# Designing a nanobody against a phage tail assembly protein

The target is a phage tail assembly protein from Bradyrhizobium.

Target sequence: MSDTKFKLSKALQTHSGEVSELTLKEPTARLFVAHGEPFKIRVITNADESQNVEYDFDNAKMVKFLAGMVEPKVDDLIIGGLRASDYLSLRMRAAEVIIGITGTDPTQPSAA

Starting nanobody, numbered sequentially: EVQLVESGGGLVQAGGSLRLSCVASGIERLSAQMAWYRQPPGNERDWVATIFNRLPLYADSVKGRFTVSRDNAKNTLYLQMNSLEPEDTATYYCWDDFRKIWGQGTLVTVSS

Predicted structure:
């Protein structure tokens, strides 16, 4: 498990100034208690019988998780102002952090 | 700029072992989802294993004999192949599922 730095393609404007880089931190249990699960994963079996994992994000919860995981501190409304490309990349990085520390078993498929 | 380079292939007797490496360059970190495929001579490319973070998924033909793993500090994906059989003869390819890029391949020949 490691902290992750993430550079934004477009800086965020915050009450504390301009932010162009975020550091993702491990979430605490409080985020799960407050917001529930921000995504599920599914094991997919493809037509060629290969298997891979897909994410099923809840973006509203994911924004709450990001607000609780980033330094410098920015709230969920400001996170919601990210460029879409930055958000989509950032949520994936955050998902990797969450999977790496929670011991979540990605073999619990919802459907395939 | 991003490249995957496999190594560790060669000639081995049936029952032997080899460890393949796939080193990624031009990126800061491996994708969360990486895979190994193999192409037997004159045949289509077949899925061997996927690793999602630290969770492995295997084709039935290699379960119990092959182990996929990753070393994020070295940007390297591994495939440990034990109890090799002549049917395992193939060019082995590394696949980055996020970036959709293939490596160049490394030839494994298992002789009886």
């Amino acid at each position: 498990m490691s902290d992750t730095k993430f550079k934004l393609s477009k800086a965020l404007q915050t009450h504390s100034g301009e932010v162009s880089e975020l550091t993702l931190k491990e979430p605490t249990a409080r985020l799960f208690v407050a917001h529930g699960e921000p995504f599920k994963i599914r094991v997919i079996t493809n037509a060629d019988e290969s298997q891979n994992v897909e994410y099923d994000f809840d973006n509203a919860k994911m924004v709450k998780f990001l607000a609780g995981m980033v330094e410098p501190k920015v709230d969920d409304l400001i996170i919601g102002g990210l460029r879409a490309s930055d958000y989509l990349s950032l949520r994936m990085r955050a998902a990797e952090v969450i999977i790496g520390i929670t011991g979540t078993d990605p073999t619990q498929p919802s459907a395939a | 700029e991003v490249q995957l380079v496999e190594s560790g292939g060669g000639l081995v007797q049936a029952g032997g072992s080899l460890r393949l490496s796939c080193v990624a360059s031009g990126i800061e970190r491996l994708s969360a989802q990486m895979a190994w495929y193999r192409q037997p001579p004159g045949n289509e490319r077949d899925w061997v294993a996927t690793i999602f973070n630290r969770l492995p998924l295997y084709a039935d033909s290699v379960k119990g004999r092959f182990t996929v793993s990753r070393d994020n500090a070295k940007n390297t994906l591994y495939l440990q192949m034990n109890s090799l059989e002549p049917e395992d003869t193939a060019t082995y390819y590394c696949w980055d599922d996020f970036r959709k890029i293939w490596g160049q391949g490394t030839l494994v020949t298992v002789s009886s």

All structures and binding outcomes here are computed predictions, not measurements.

## Q33E

The binder's Gln33, in CDR1, packs against target Asn52 and Val53 and hydrogen-bonds to the latter's backbone. Can glutamate stand in?

Prediction: The mutation is expected to hurt, and no reliable pose emerges. Glutamate has a similar shape, but it adds charge and cannot donate a hydrogen bond, which may suit this strand poorly.

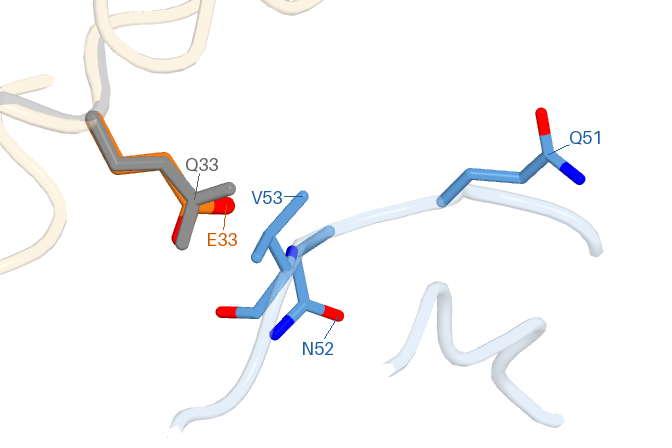
Q33E on the earlier pose near target Gln51, Asn52 and Val53, with the old side chain gray, the new one orange and the target blue. In every panel, a dashed line is a polar contact in that particular model; only those that persist from model to model count as bonds in the text.

## R29L and N53D

The binder's Arg29 forms a salt bridge with target Glu96 but lies near the like-charged Arg93. Binder Asn53 grazes target Glu96 and Ile99. What do leucine and aspartate bring?

Prediction: Predicted affinity decreases, and the placement is uncertain. Leucine cannot form the salt bridge, and aspartate may repel Glu96.

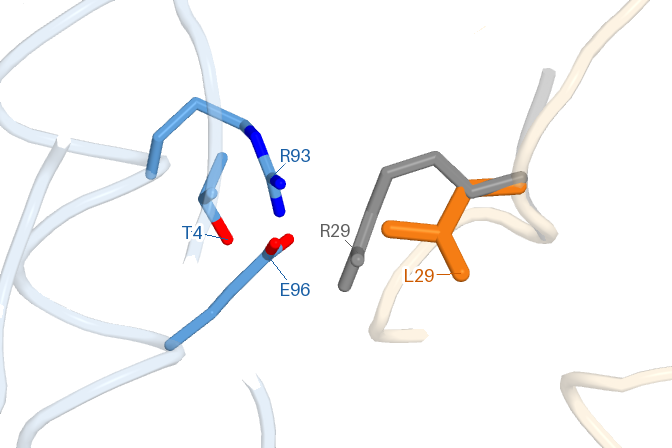
R29L on the earlier pose, near target Arg93 and Glu96.

## R29Y, N53L and L57S

Here the same two binder positions change along with Leu57, which rests against target Val43, Gln51 and Asn52. How does this candidate fare?

Prediction: The combination is predicted to be deleterious, with no dependable binding mode. Losing the salt bridge or leucine's packing could be responsible.

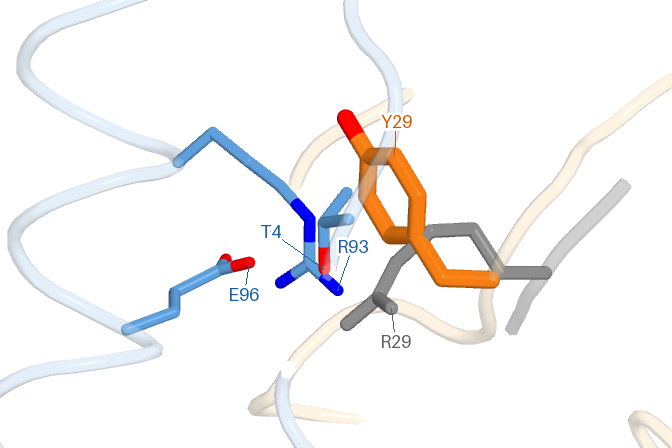
R29Y near target Arg93 and Glu96.

## R29F and A32P

The binder's salt-bridging Arg29 becomes phenylalanine, and Ala32, which brushes target Glu96, becomes proline. Do rings suit CDR1?

Prediction: This pair is expected to hurt, leaving the pose unresolved. Beyond the lost charge, proline may distort the loop.

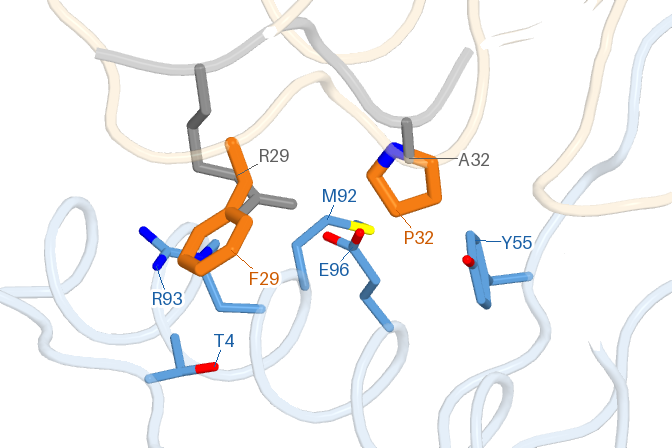
R29F and A32P near target Met92, Arg93 and Glu96.

## F52M and L55S

In CDR2, the binder's Phe52 packs against target Val53, Tyr55 and Ile99, while Leu55 has no lasting contact. What follows from methionine and serine?

Prediction: The mutations are predicted to destabilize the complex, and no trustworthy pose results. Flexible methionine may fill the hydrophobic patch less well than a ring.

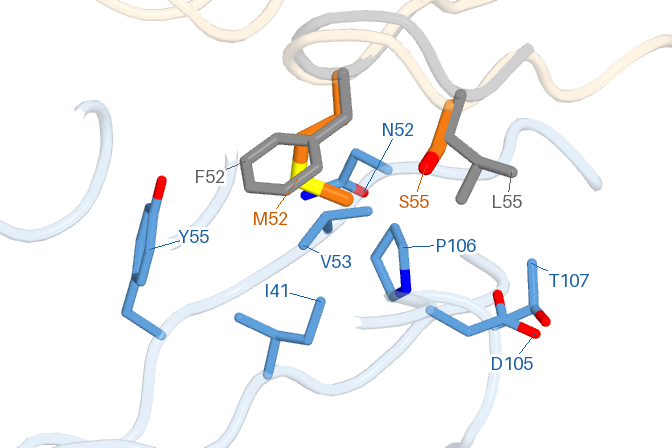
F52M and L55S on the earlier pose, near target Ile41, Val53 and Tyr55.

## A32N, T50V and F52P

The binder's Thr50 hydrogen-bonds to the backbone of target Gln51. What if it changes together with Ala32, beside target Glu96, and Phe52, on the hydrophobic patch?

Prediction: Predicted affinity falls, and the model cannot place the binder with confidence. Valine lacks threonine's hydroxyl and proline lacks an aromatic face, so either loss could matter.

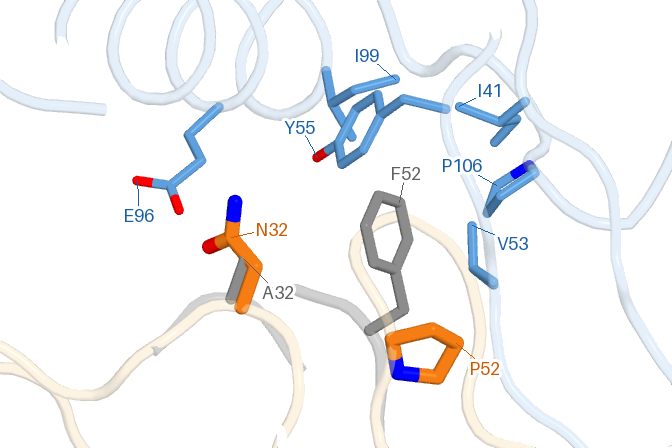
F52P and A32N on the earlier pose, near target Val53, Tyr55, Glu96 and Ile99.

## N53V

The binder's Asn53 makes only glancing contact with target Glu96 and Ile99. How does valine compare?

Prediction: It is expected to help, and this candidate becomes the best design so far. The pose shifts and valine packs against Ile99, probably a better partner for a nonpolar side chain than for an amide.

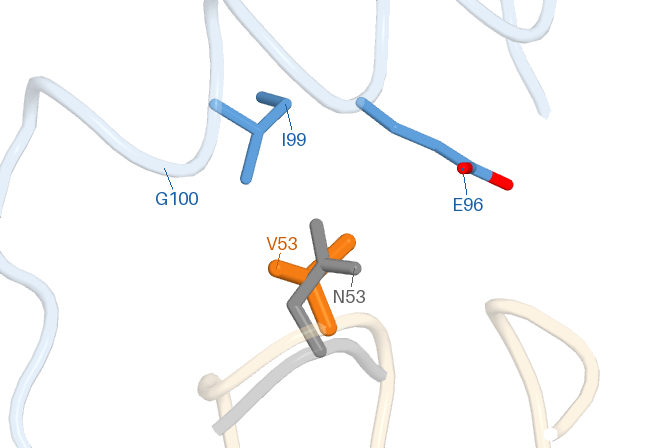
N53V near target Glu96, Ile99 and Gly100.

## F52A and L55P

The binder's Phe52 now touches target Ile41, Val53, Tyr55 and Ile99, and Leu55 skims the first two. What do alanine and proline do here?

Prediction: They are predicted to be very harmful, yielding no credible pose. Alanine likely leaves the patch uncovered, and proline may strain CDR2.

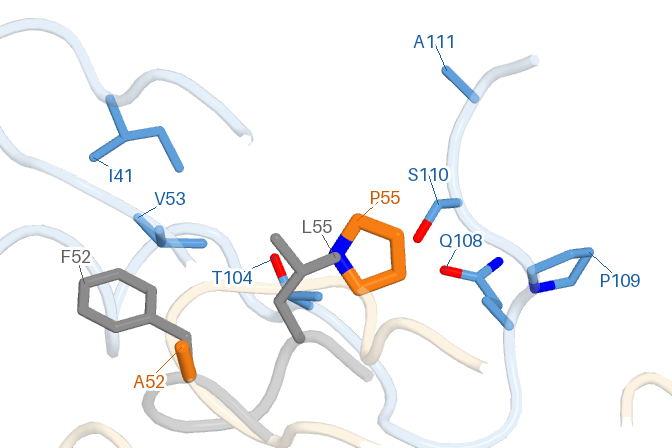
F52A and L55P on the earlier pose, near target Ile41 and Val53.

## R29H, F52W and L57M

The binder's Arg29 now sits near target Arg93 without its salt bridge. Phe52 covers the hydrophobic patch, and Leu57 meets target Val43, Gln51 and Asn52. What happens when all three change?

Prediction: Predicted affinity increases, and all three are carried forward. Trp52 keeps the packing against target Ile41, Val53 and Ile99 and hydrogen-bonds to Tyr55. His29 lightly touches target Arg93 and Glu96, perhaps easing repulsion. Met57 retains Gln51 and Asn52, and binder Trp47 gains target Glu49. No single mutation can be credited.

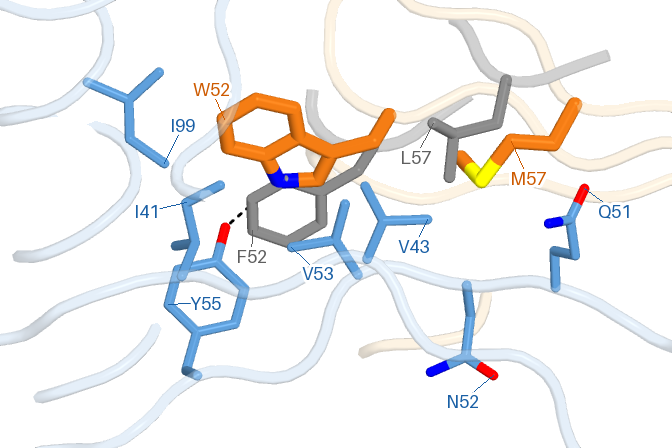
F52W and L57M near target Ile41, Gln51, Asn52, Val53, Tyr55 and Ile99.

## D97N and F98L

In CDR3, the binder's Asp97 has no persistent contact, and Phe98 leans on target Met92. How do asparagine and leucine perform?

Prediction: The pair is predicted to be beneficial and joins the best design so far. Leu98 reaches both Met92 and Glu96, while binder Ala32 trades target Glu96 for Ile101. Asn97 still lacks a steady partner. Leucine may fit the helix better, or removing a negative charge may help.

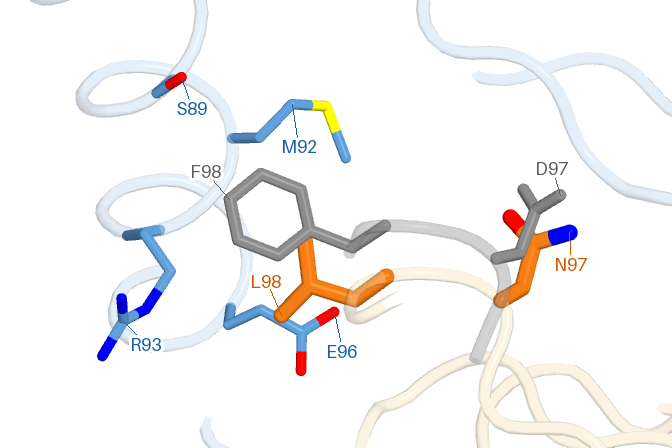
F98L and D97N near target Met92, Arg93 and Glu96.

## S31R, Q33D and L98I

The binder's Ser31 grazes target Glu96 and Ile101, Gln33 lies along target Asn52 and Val53, and Leu98 contacts Met92 and Glu96. What is the net effect of replacing them?

Prediction: The candidate is predicted to destabilize the complex. Arg31 forms a salt bridge with Glu96 but approaches target Arg93. Asp33 keeps the backbone hydrogen bond without the packing, and Ile98 loses Glu96. These costs seem to outweigh the new ion pair.

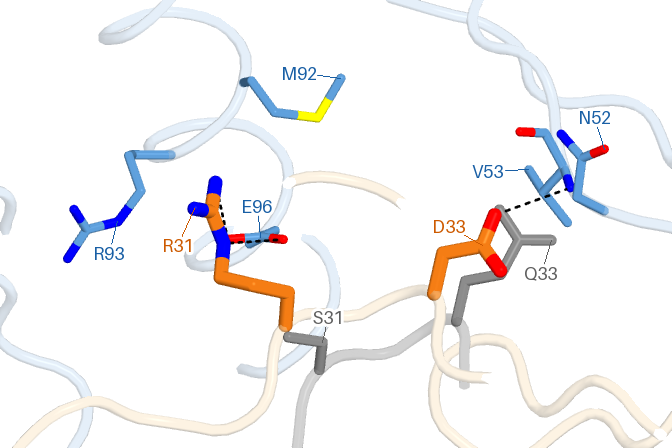
S31R and Q33D near target Asn52, Val53, Arg93 and Glu96.

## L55M

The binder's Leu55 touches Ala112, the target's last residue. Does methionine make a difference?

Prediction: It is predicted to be neutral, so leucine stays. Methionine only brushes target Val43 and Val53, and new contacts elsewhere, including with the target's N-terminus, bring no net gain.

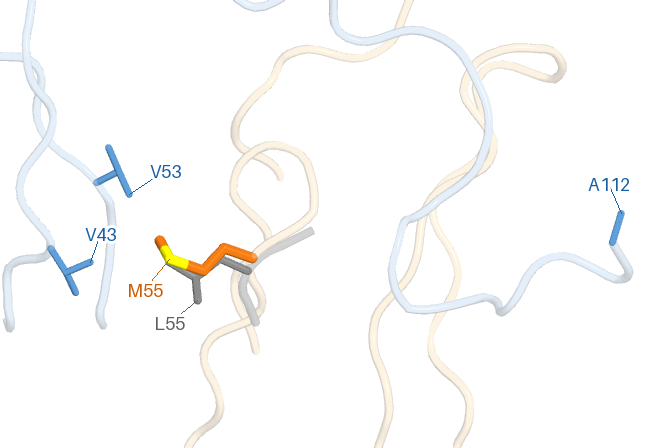
L55M near target Val43, Val53 and Ala112.

## R54K

The binder's Arg54 has no stable target contact. What does lysine change?

Prediction: The swap is predicted to be harmless but no better, and is not kept. Lysine preserves the charge and also finds no partner. A salt bridge appears between binder Arg99 and target Asp3, with no evident benefit.

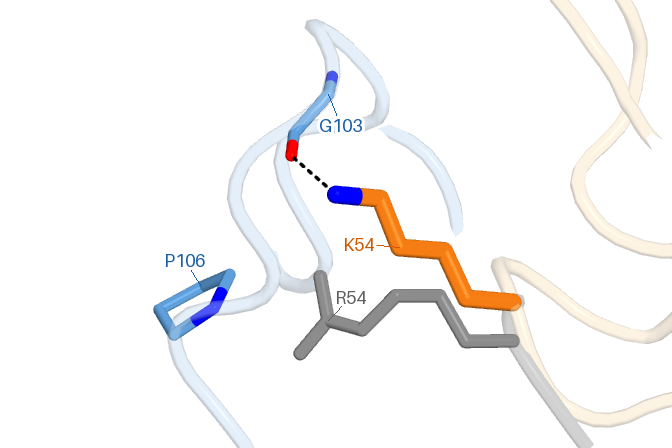
R54K near target Gly103 and Pro106.

## A32G, Q33D and M57Y

The binder's Ala32 packs against target Ile101, and its backbone hydrogen-bonds to Glu96. Gln33 and Met57 both meet the target's Asn52 strand, with Met57 also reaching Val43. How does this trio fare?

Prediction: Predicted affinity drops sharply, and no convincing pose remains. Glycine may loosen CDR1, aspartate shortens the reach at position 33, and tyrosine may crowd the strand.

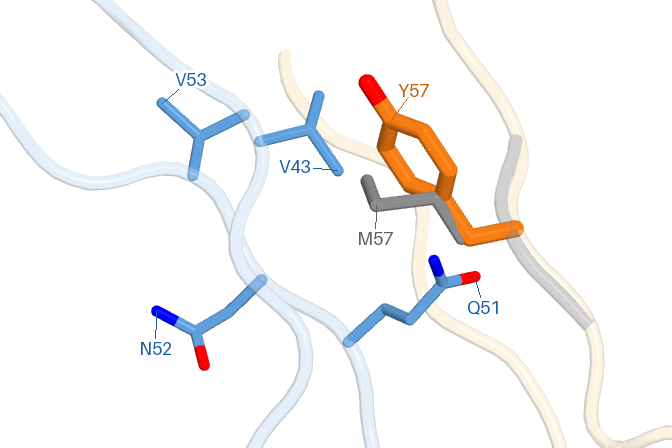
M57Y on the earlier pose, near target Val43, Gln51, Asn52 and Val53.

## W52F, R54I and M57L

The binder's Trp52 covers the patch and hydrogen-bonds to target Tyr55, Arg54 has no steady contact, and Met57 touches target Val43, Gln51 and Asn52. What if positions 52 and 57 revert while 54 becomes isoleucine?

Prediction: This is expected to hurt greatly. Phe52 still packs but lacks the hydrogen bond, Leu57 misses Asn52, and Ile54 finds no partner. The lost contacts may contribute, though they hardly explain so large a drop.

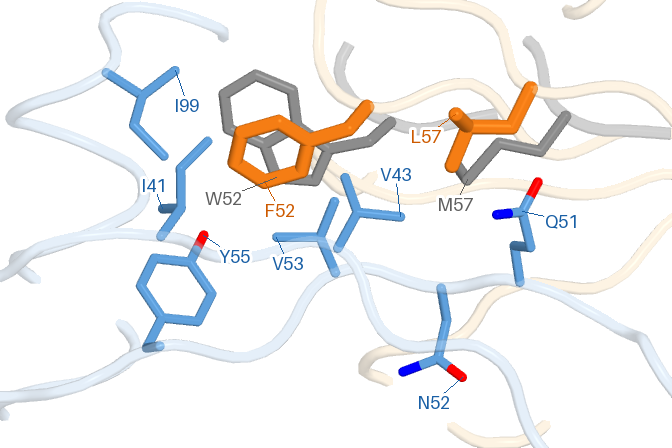
W52F and M57L near target Val43, Gln51, Asn52, Tyr55 and Ile99.

## H29M, Q33Y and L55Q

The binder's His29 rests on target Thr102, Gln33 on Asn52 and Val53, and Leu55 on Ala112. What comes of methionine, tyrosine and glutamine?

Prediction: Together they are predicted to be strongly deleterious, with the pose left in doubt. Tyrosine may be too bulky for glutamine's place, though its effect is not isolated.

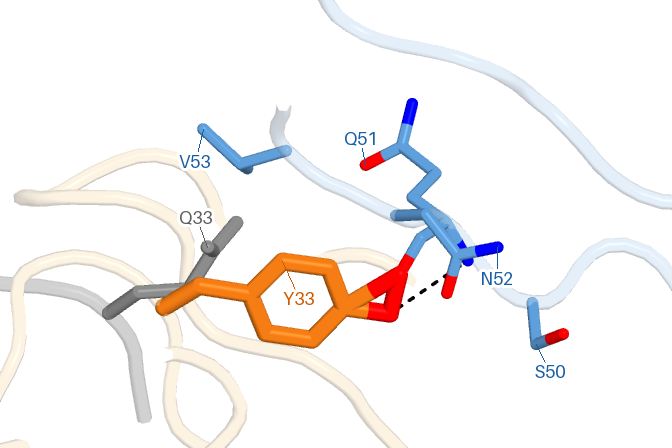
Q33Y near target Ser50, Gln51, Asn52 and Val53.

## The final design

The overall best carries R29H, F52W, N53V, L57M, D97N and F98L. Its predicted binding is far better than the start's, and its modelled interface is moderately confident.

Final sequence: EVQLVESGGGLVQAGGSLRLSCVASGIEHLSAQMAWYRQPPGNERDWVATIWVRLPMYADSVKGRFTVSRDNAKNTLYLQMNSLEPEDTATYYCWDNLRKIWGQGTLVTVSS

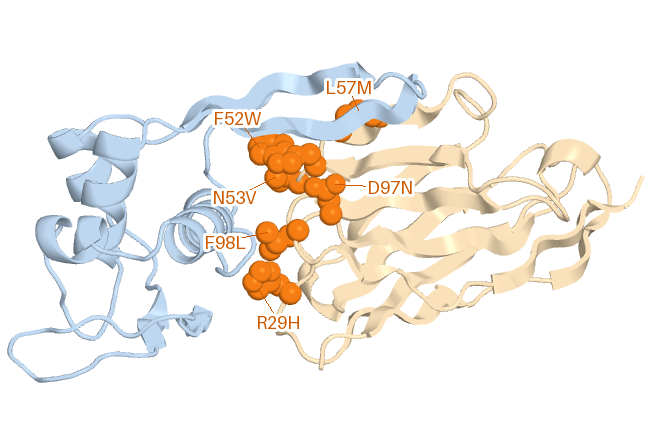
The final complex, with the target pale blue, the binder pale orange and the mutated side chains as orange spheres.

## What this target wants

Along the target's strand from Glu49 to Val53, the predictions favor backbone hydrogen bonds from binder Gln33 and Thr50, with packing from Trp47 and Met57. On the patch of target Ile41, Val53 and Ile99, they favor a large aromatic at binder position 52, particularly a tryptophan that can hydrogen-bond to target Tyr55.

Nearby, they favor modest nonpolar side chains: binder Val53 and Ala32 against target Ile101, and Leu98 against target Met92 and Glu96. Histidine fits at binder position 29, while positions 54 and 55 tolerate conservative swaps.

The predictions disfavor glutamate at binder position 33. Less certainly, since these mutations come in groups, they disfavor aspartate or tyrosine there, nonaromatic residues at 52, prolines in CDR1 or CDR2, and an arginine that reaches target Glu96 at the price of approaching Arg93.